# Shaping a minibinder against ZapA

A tyrosine stood on an exposed strand of ZapA, a cell division protein from a Bacillota bacterium, beside helices lined with alanine and leucine. Our 85-residue starting minibinder laid a helix and a strand across this surface and paired another strand with ZapA's.

The target sequence: MSAEGFPRQINNGKTRAVVRICGDEYIIRGDAEEEYIRHLAAIVDKKMREVQTSHPNQPRHKLALLAAINLADELERMREENKELMELIGEAK

The starting binder: SKGTLNARIRIKGITPEEAEELKRAFFILFVAAFGDSAEDVTVTAKPDPDDPDIIQFDITVVYEDEDGNGSLIASFDDWDIEKIS

Folding the sequences together gives this model.
């Protein structure tokens, strides 16, 4: 075997993080800080586990869609709540 | 045998930075959901041409119906993910 059999992520300048999502381990490599990668993975893990608990025995593609929709919905809801809060603060002044 | 998932998610009122973060989160989410069966995952985000407050995300997953291929590396922009357990 004359070629190296294992890729070396460090040589690419990418950050490497080992994370656990729904009980499985993954290596994520990206051009971001390790803490940021771990934070994103934790958000995904939480959302997927919530969907798995609420919808047991669903096919994987449905679980993925439900988790993605829930994540998107949370972001939209948080944006609307922030807008309402900023309007209230403005009135109180 | 192979399958393809195509999904479109539209989100109103997010910043470009939040859109980039969500792209990354969707990429991780769909790779993890399909695990060993995932062969390719792509995520794109673009503004809706009719409503600039809406970002449209398109997700495509090519997957194998049978699990257990292992070592599949999914790549997206400058990020890649490898399942190790």
């Amino acid at each position: 075997m004359s070629a190296e059999g294992f890729p070396r992520q460090i040589n690419n300048g990418k950050t490497r993080a080992v994370v656990r999502i729904c009980g499985d381990e993954y290596i994520i490599r990206g051009d971001a800080e390790e803490e940021y990668i771990r934070h994103l993975a934790a958000i995904v893990d939480k959302k997927m586990r919530e969907v798995q608990t609420s919808h047991p025995n669903q096919p994987r593609h449905k679980l993925a869609l439900l988790a993605a929709i829930n994540l998107a919905d949370e972001l939209e809801r948080m944006r609307e709540e922030n807008k309402e809060l900023m309007e209230l603060i403005g009135e109180a002044k | 045998s192979k399958g393809t998932l195509n999904a479109r998610i539209r989100i109103k009122g997010i910043t470009p930075e939040e859109a980039e973060e969500l792209k990354r989160a969707f990429f991780i989410l769909f790779v993890a959901a399909f695990g060993d069966s995932a062969e390719d995952v792509t995520v794109t985000a673009k503004p809706d041409p009719d409503d600039p407050d809406i970002i449209q995300f398109d997700i495509t997953v090519v997957y194998e119906d049978e699990d257990g291929n292992g070592s599949l590396i999914a790549s997206f922009d400058d990020w890649d993910i490898e399942k190790i357990s």

Every structure here was computed, and every gain, loss or tie was an estimate rather than a measurement. Each variant carried substitutions in the binder and was compared with the incumbent, the best design up to that point.

## 1. Position 26

The substitution p.Phe26Ile brought a large predicted loss. Phenylalanine on the binder's first helix had rested against ZapA's Ala68, whereas the variant could not be placed reliably. Alanine leaves room for a bulky partner, and the shorter, branched isoleucine may have filled that space poorly.

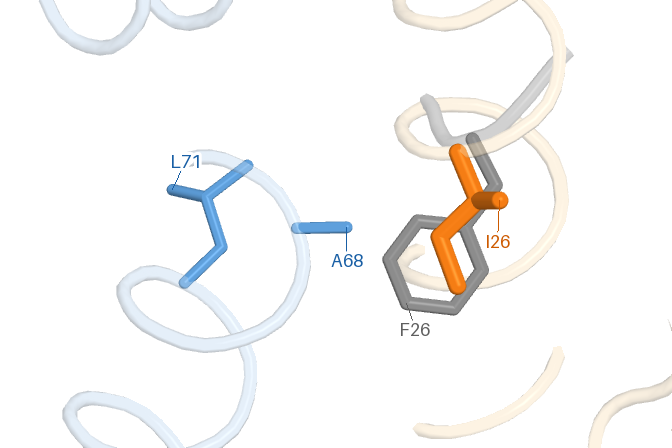
The p.Phe26Ile site near ZapA's Ala68 and Leu71, with the old side chain gray, the new one orange and target residues blue. In every panel, a dashed line is a polar contact in that particular model; only those that persist from model to model count as bonds in the text.

## 2. Positions 26 and 83

Pairing p.Phe26Leu with p.Lys83Arg also gave a large predicted loss. Leucine still reached ZapA's Ala68, and arginine formed a salt bridge with its Asp24. However, the binder's Leu22 lost the target's Leu71, and its Leu29 lost Ala68. Removing the aromatic ring perhaps loosened the helix's fit, though arginine's share was unresolved.

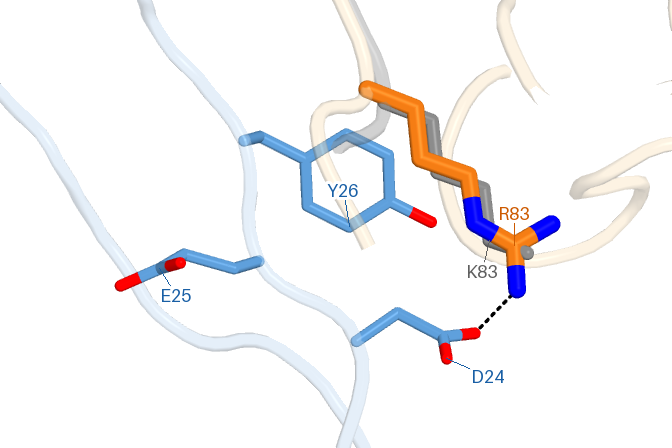
The p.Lys83Arg site beside ZapA's Asp24, Glu25 and Tyr26.

## 3. Position 38

With p.Ala38Leu came a predicted gain and a new incumbent. Neither side chain at this loop position made lasting contact with ZapA. Elsewhere, the binder's Leu5 reached the target's Leu65 and its Glu18 reached Leu75, suggesting an indirect effect on how the binder sat.

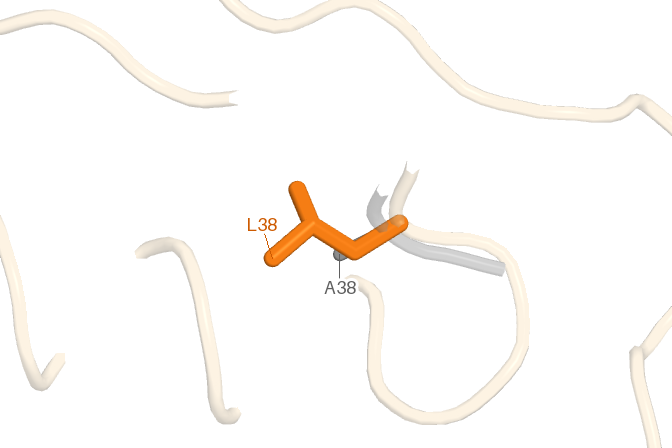
The p.Ala38Leu site, with no target residue near enough to draw.

## 4. Position 33

The prediction was essentially unchanged by p.Ala33Gly, so alanine stayed. Its methyl group on the first helix had nestled against ZapA's Ala64, while glycine only grazed that area. The binder's Ala32 also lost the target's Met48. These small contacts seemed dispensable.

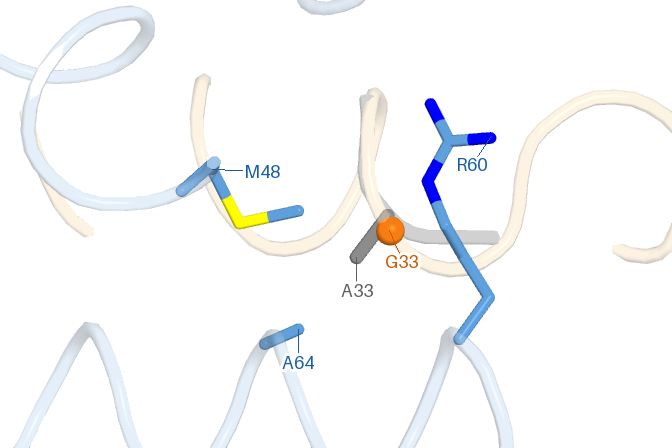
The p.Ala33Gly site near ZapA's Met48, Arg60 and Ala64.

## 5. Positions 78 and 80

Together, p.Asp78Gly and p.Asp80Thr produced a predicted gain, and both were carried forward. Glycine in the loop kept the backbone hydrogen bond to ZapA's Lys14 while removing a negative charge near its Asp31. Threonine, on the pairing strand, kept the backbone bond to the target's Arg29 but gave up a salt bridge with Lys14. Relief of repulsion and threonine's preference for strands were both plausible causes, and neither was tested alone.

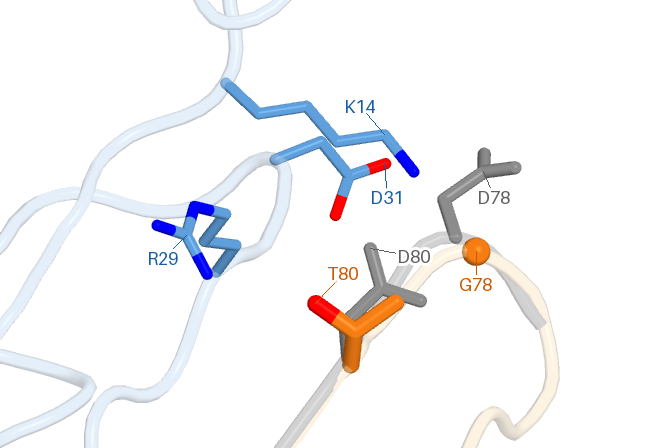
The p.Asp78Gly and p.Asp80Thr sites near ZapA's Lys14, Arg29 and Asp31.

## 6. Position 34

Next, p.Phe34Tyr tied with the incumbent and was set aside. Phenylalanine on the first helix had touched ZapA's Arg60 and His61, with a backbone hydrogen bond to the former. Tyrosine held only His61, so an aromatic ring against the histidine was apparently sufficient.

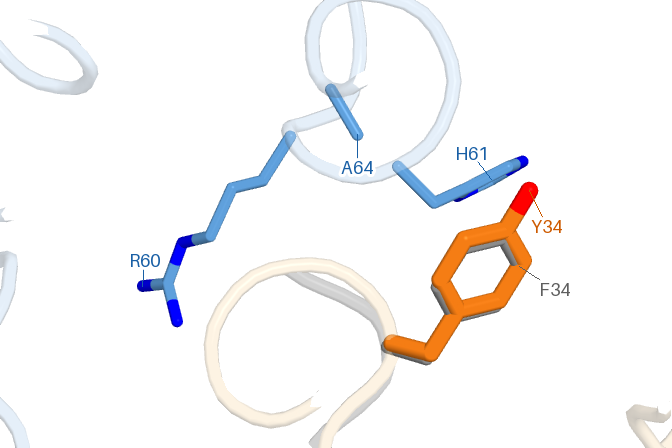
The p.Phe34Tyr site near ZapA's Arg60, His61 and Ala64.

## 7. Positions 7 and 67

The combination of p.Ala7Leu and p.Asp67Pro was predicted to be neutral and was not kept. On the first strand, leucine pressed against ZapA's Leu65, which alanine had only brushed, but the binder's Leu5 lost that same partner. Proline removed a loop's salt bridge to the target's Arg60. Benefits and costs may have cancelled.

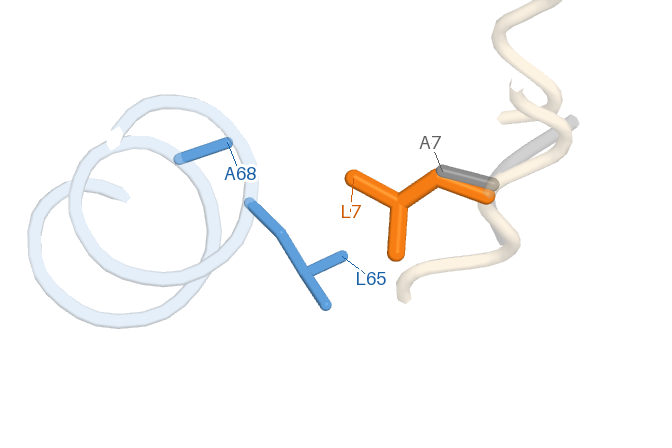
The p.Ala7Leu site near ZapA's Leu65 and Ala68.

## 8. Positions 9, 29, 78 and 82

A variant carrying p.Ile9Val, p.Leu29Gln, p.Gly78Lys and p.Glu82Lys suffered a large predicted loss, with no dependable binding arrangement. The binder's Leu29 had sat among ZapA's Val44, Met48, Ala64, Ala67 and Ala68, a nonpolar setting ill suited to glutamine's amide. Valine also shortened a side chain facing Ala68, and the lysines put positive charge near the target's Lys14 and Arg29. Any of these could have contributed.

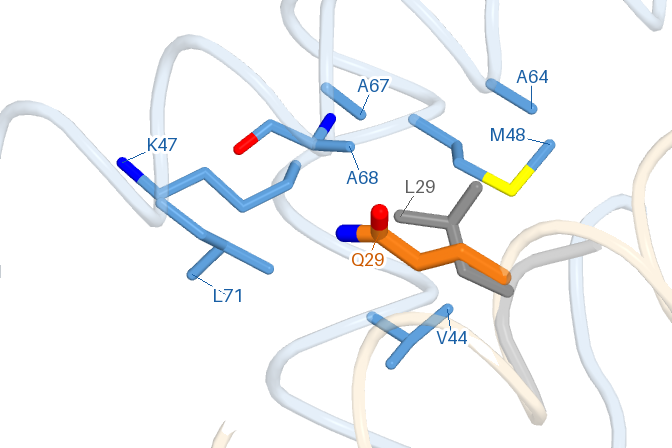
The p.Leu29Gln site among ZapA's Val44, Met48, Ala64, Ala67 and Ala68.

## 9. Position 82

On its own, p.Glu82Met made no appreciable predicted difference, and glutamate remained. Methionine traded the salt bridge with ZapA's Arg29 for nonpolar contact with its Ile27, while the backbone bond to Ile27 persisted. This strand position apparently accepted either chemistry.

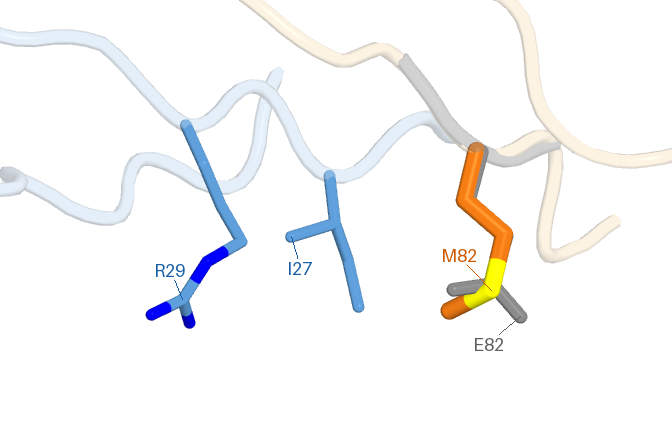
The p.Glu82Met site beside ZapA's Ile27 and Arg29.

## 10. Positions 80 and 81

A predicted loss followed p.Thr80Ser with p.Ile81Val. Serine preserved the backbone bond to ZapA's Arg29, and valine still met its Tyr26 and Ile28, so the contacts offered no clear explanation. Possibly serine supported the strand less well, or valine buried less surface.

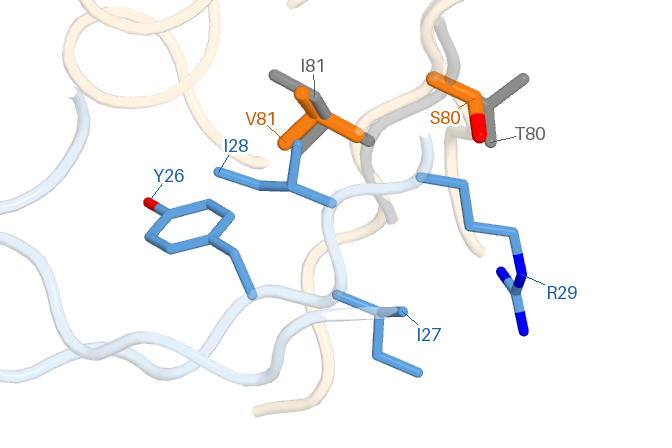
The p.Thr80Ser and p.Ile81Val sites along ZapA's strand from Tyr26 to Arg29.

## 11. Positions 37 and 80

Combining p.Ser37Asn and p.Thr80Val left the prediction level and the incumbent in place. Asparagine retained the loop's hydrogen bond to ZapA's Arg60, and valine retained the backbone bond to its Arg29. Valine resembles threonine in shape, which suggested that the hydroxyl was unnecessary.

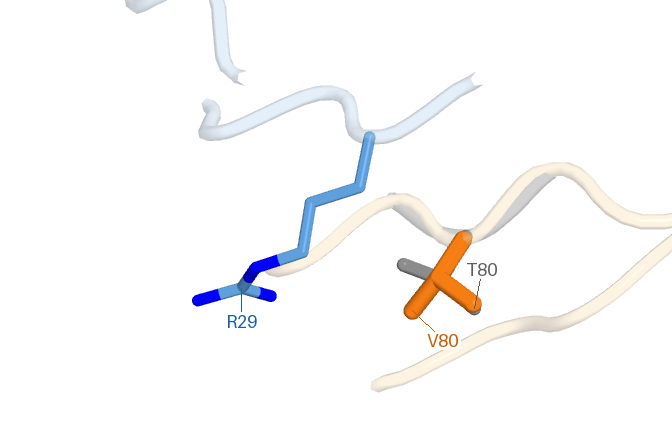
The p.Thr80Val site beside ZapA's Arg29.

## 12. Positions 28 and 34

For p.Ile28Asp with p.Phe34Ala, the predicted loss was large, and the model found no trustworthy placement. The binder's Ile28 had lain against ZapA's Ile28, Leu40 and Val44, where burying a charge would probably be costly. Alanine simultaneously removed the ring facing the target's His61, so the blame could not be divided.

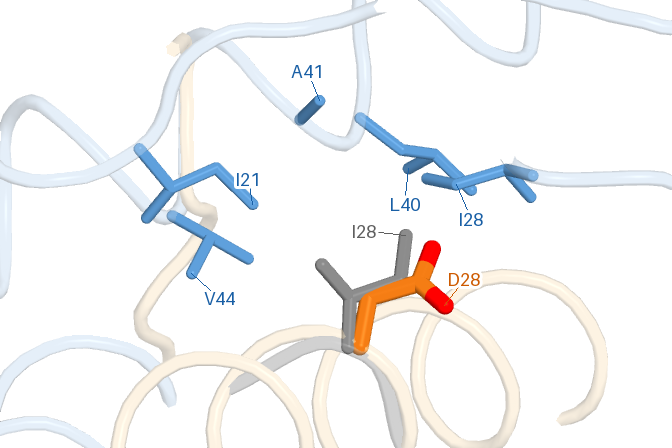
The p.Ile28Asp variant laid onto the earlier design's pose, near ZapA's Ile28, Leu40 and Val44.

## 13. Position 80

Alone, p.Thr80Tyr resulted in a predicted loss. Tyrosine kept the backbone bond to ZapA's Arg29 and added side-chain contact with it, so the contacts did not account for the decline. A large ring may have fitted the paired strands less comfortably.

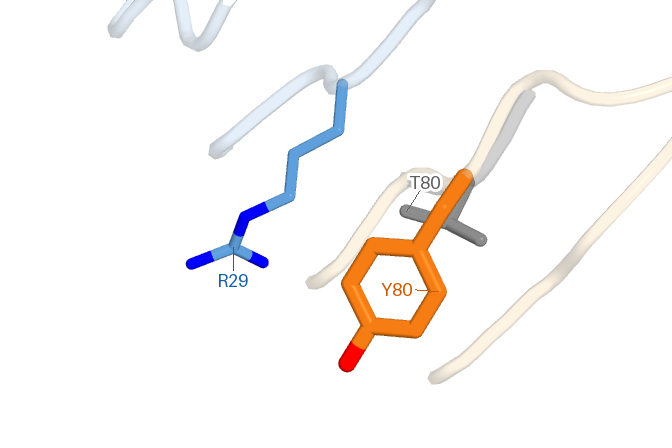
The p.Thr80Tyr site beside ZapA's Arg29.

## 14. Position 22

The variant with p.Leu22Trp registered a predicted loss. Leucine on the first helix had met ZapA's Leu71, but tryptophan lay against its Leu75 instead. The binder's Glu18 lost Leu75, while its Phe26 picked up Leu71. The extra bulk seemingly rearranged the packing without improving it.

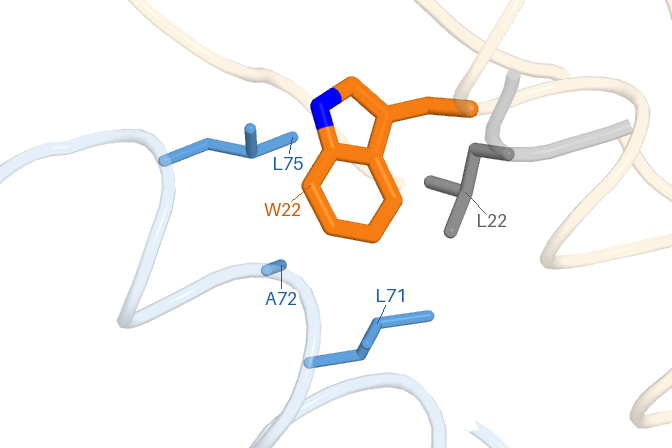
The p.Leu22Trp site near ZapA's Leu71, Ala72 and Leu75.

## 15. Positions 34 and 79

Introducing p.Phe34Asn and p.Trp79Tyr caused a large predicted loss and left the complex's geometry uncertain. Tryptophan, on the pairing strand, had covered ZapA's Ile28, Gly30, Tyr36, Ile37 and Leu40 and hydrogen-bonded to its Asp31. Tyrosine probably could not reproduce that fit, but asparagine also removed the ring beside the target's His61.

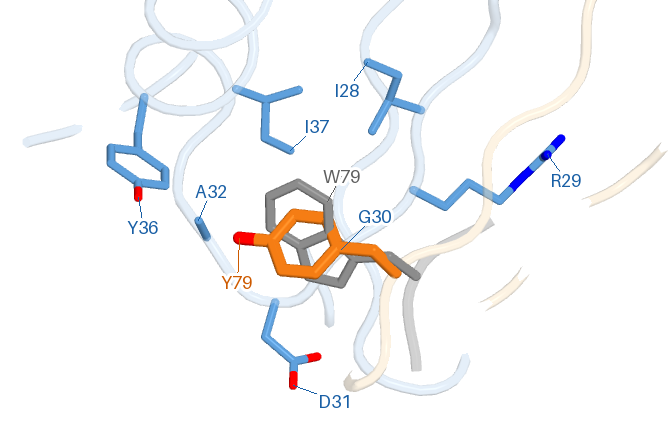
The p.Trp79Tyr site near ZapA's Ile28, Gly30, Asp31, Tyr36 and Ile37.

## 16. Positions 25, 34, 37 and 55

The set of p.Ala25Ile, p.Phe34Tyr, p.Ser37Arg and p.Ile55Thr delivered a predicted gain and became the incumbent. Isoleucine on the first helix reached ZapA's Leu40 and Ile43, where alanine had made only glancing contacts. Tyrosine and arginine both leaned on the target's His61, giving up hydrogen bonds to its Arg60, and position 55 stayed off the interface. Filling the nonpolar gap was an attractive explanation, since tyrosine alone had been neutral, but isoleucine's contribution was not isolated.

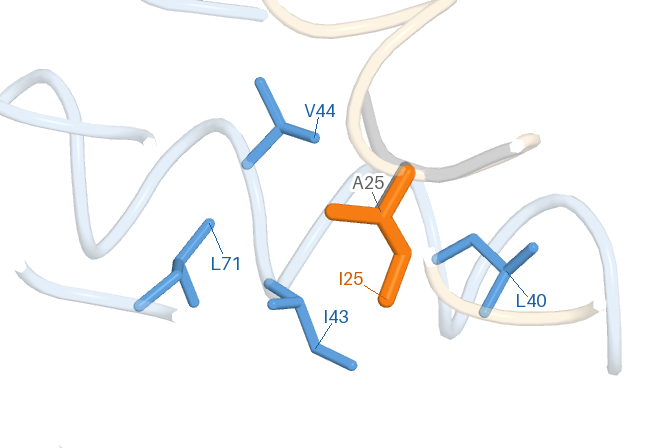
The p.Ala25Ile site near ZapA's Leu40, Ile43, Val44 and Leu71.

## 17. Positions 18, 21, 80 and 83

With p.Glu18Trp, p.Glu21Pro, p.Thr80Ile and p.Lys83Asn, the outcome was a predicted loss. Tryptophan forfeited the salt bridge to ZapA's Arg79, and asparagine the one to its Asp24. Proline lost the hydrogen bond to the target's Tyr36 and may have distorted the helix. Isoleucine kept the backbone bond to Arg29. The missing polar contacts offered a likely, collective explanation.

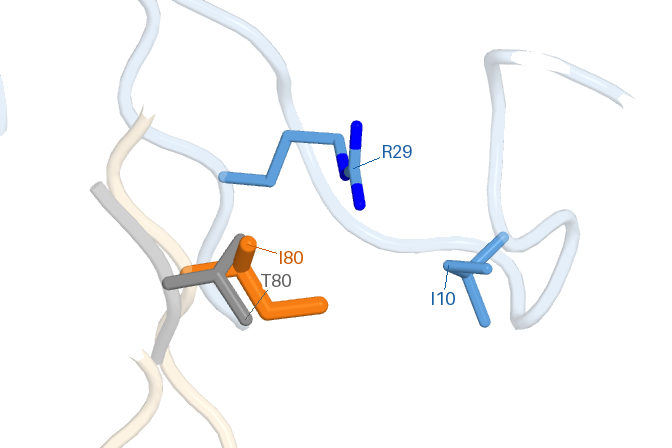
The p.Thr80Ile site near ZapA's Ile10 and Arg29.

## What ZapA asked of a binder

The best design was variant 16, a large predicted gain over the start, with a confidently modelled interface. It carried p.Ala25Ile, p.Phe34Tyr, p.Ser37Arg, p.Ala38Leu, p.Ile55Thr, p.Asp78Gly and p.Asp80Thr.

Its sequence: SKGTLNARIRIKGITPEEAEELKRIFFILFVAAYGDRLEDVTVTAKPDPDDPDITQFDITVVYEDEDGNGSLIASFDGWTIEKIS

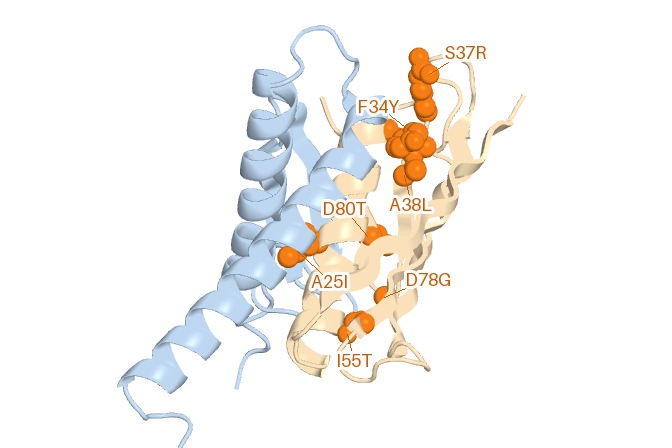
The final complex, with ZapA pale blue, the binder pale orange and side chains differing from the start as orange spheres.

The predictions favored a nonpolar face on the binder's helix: leucine at 22, isoleucine at 25 and 28, phenylalanine at 26 and leucine at 29, covering the target from Leu40 and Val44 across to Ala68 and Leu75. They also favored an aromatic ring at 34 against ZapA's His61, and tryptophan at 79 beside its Tyr36. Much of this evidence came from combined substitutions.

Along the binder's pairing strand, the preferred designs kept backbone bonds to ZapA's Glu25, Ile27 and Arg29, with glycine at 78, threonine or valine at 80 and isoleucine at 81. Position 82 took glutamate or methionine. The binder's Glu18, Glu21 and Lys83 supplied polar partners for the target's Arg79, Tyr36 and Asp24.

The predictions argued against polar or charged groups in the nonpolar core, smaller replacements for the aromatic residues, bulky rings at binder positions 22 and 80, and probably negative charge beside ZapA's Asp31.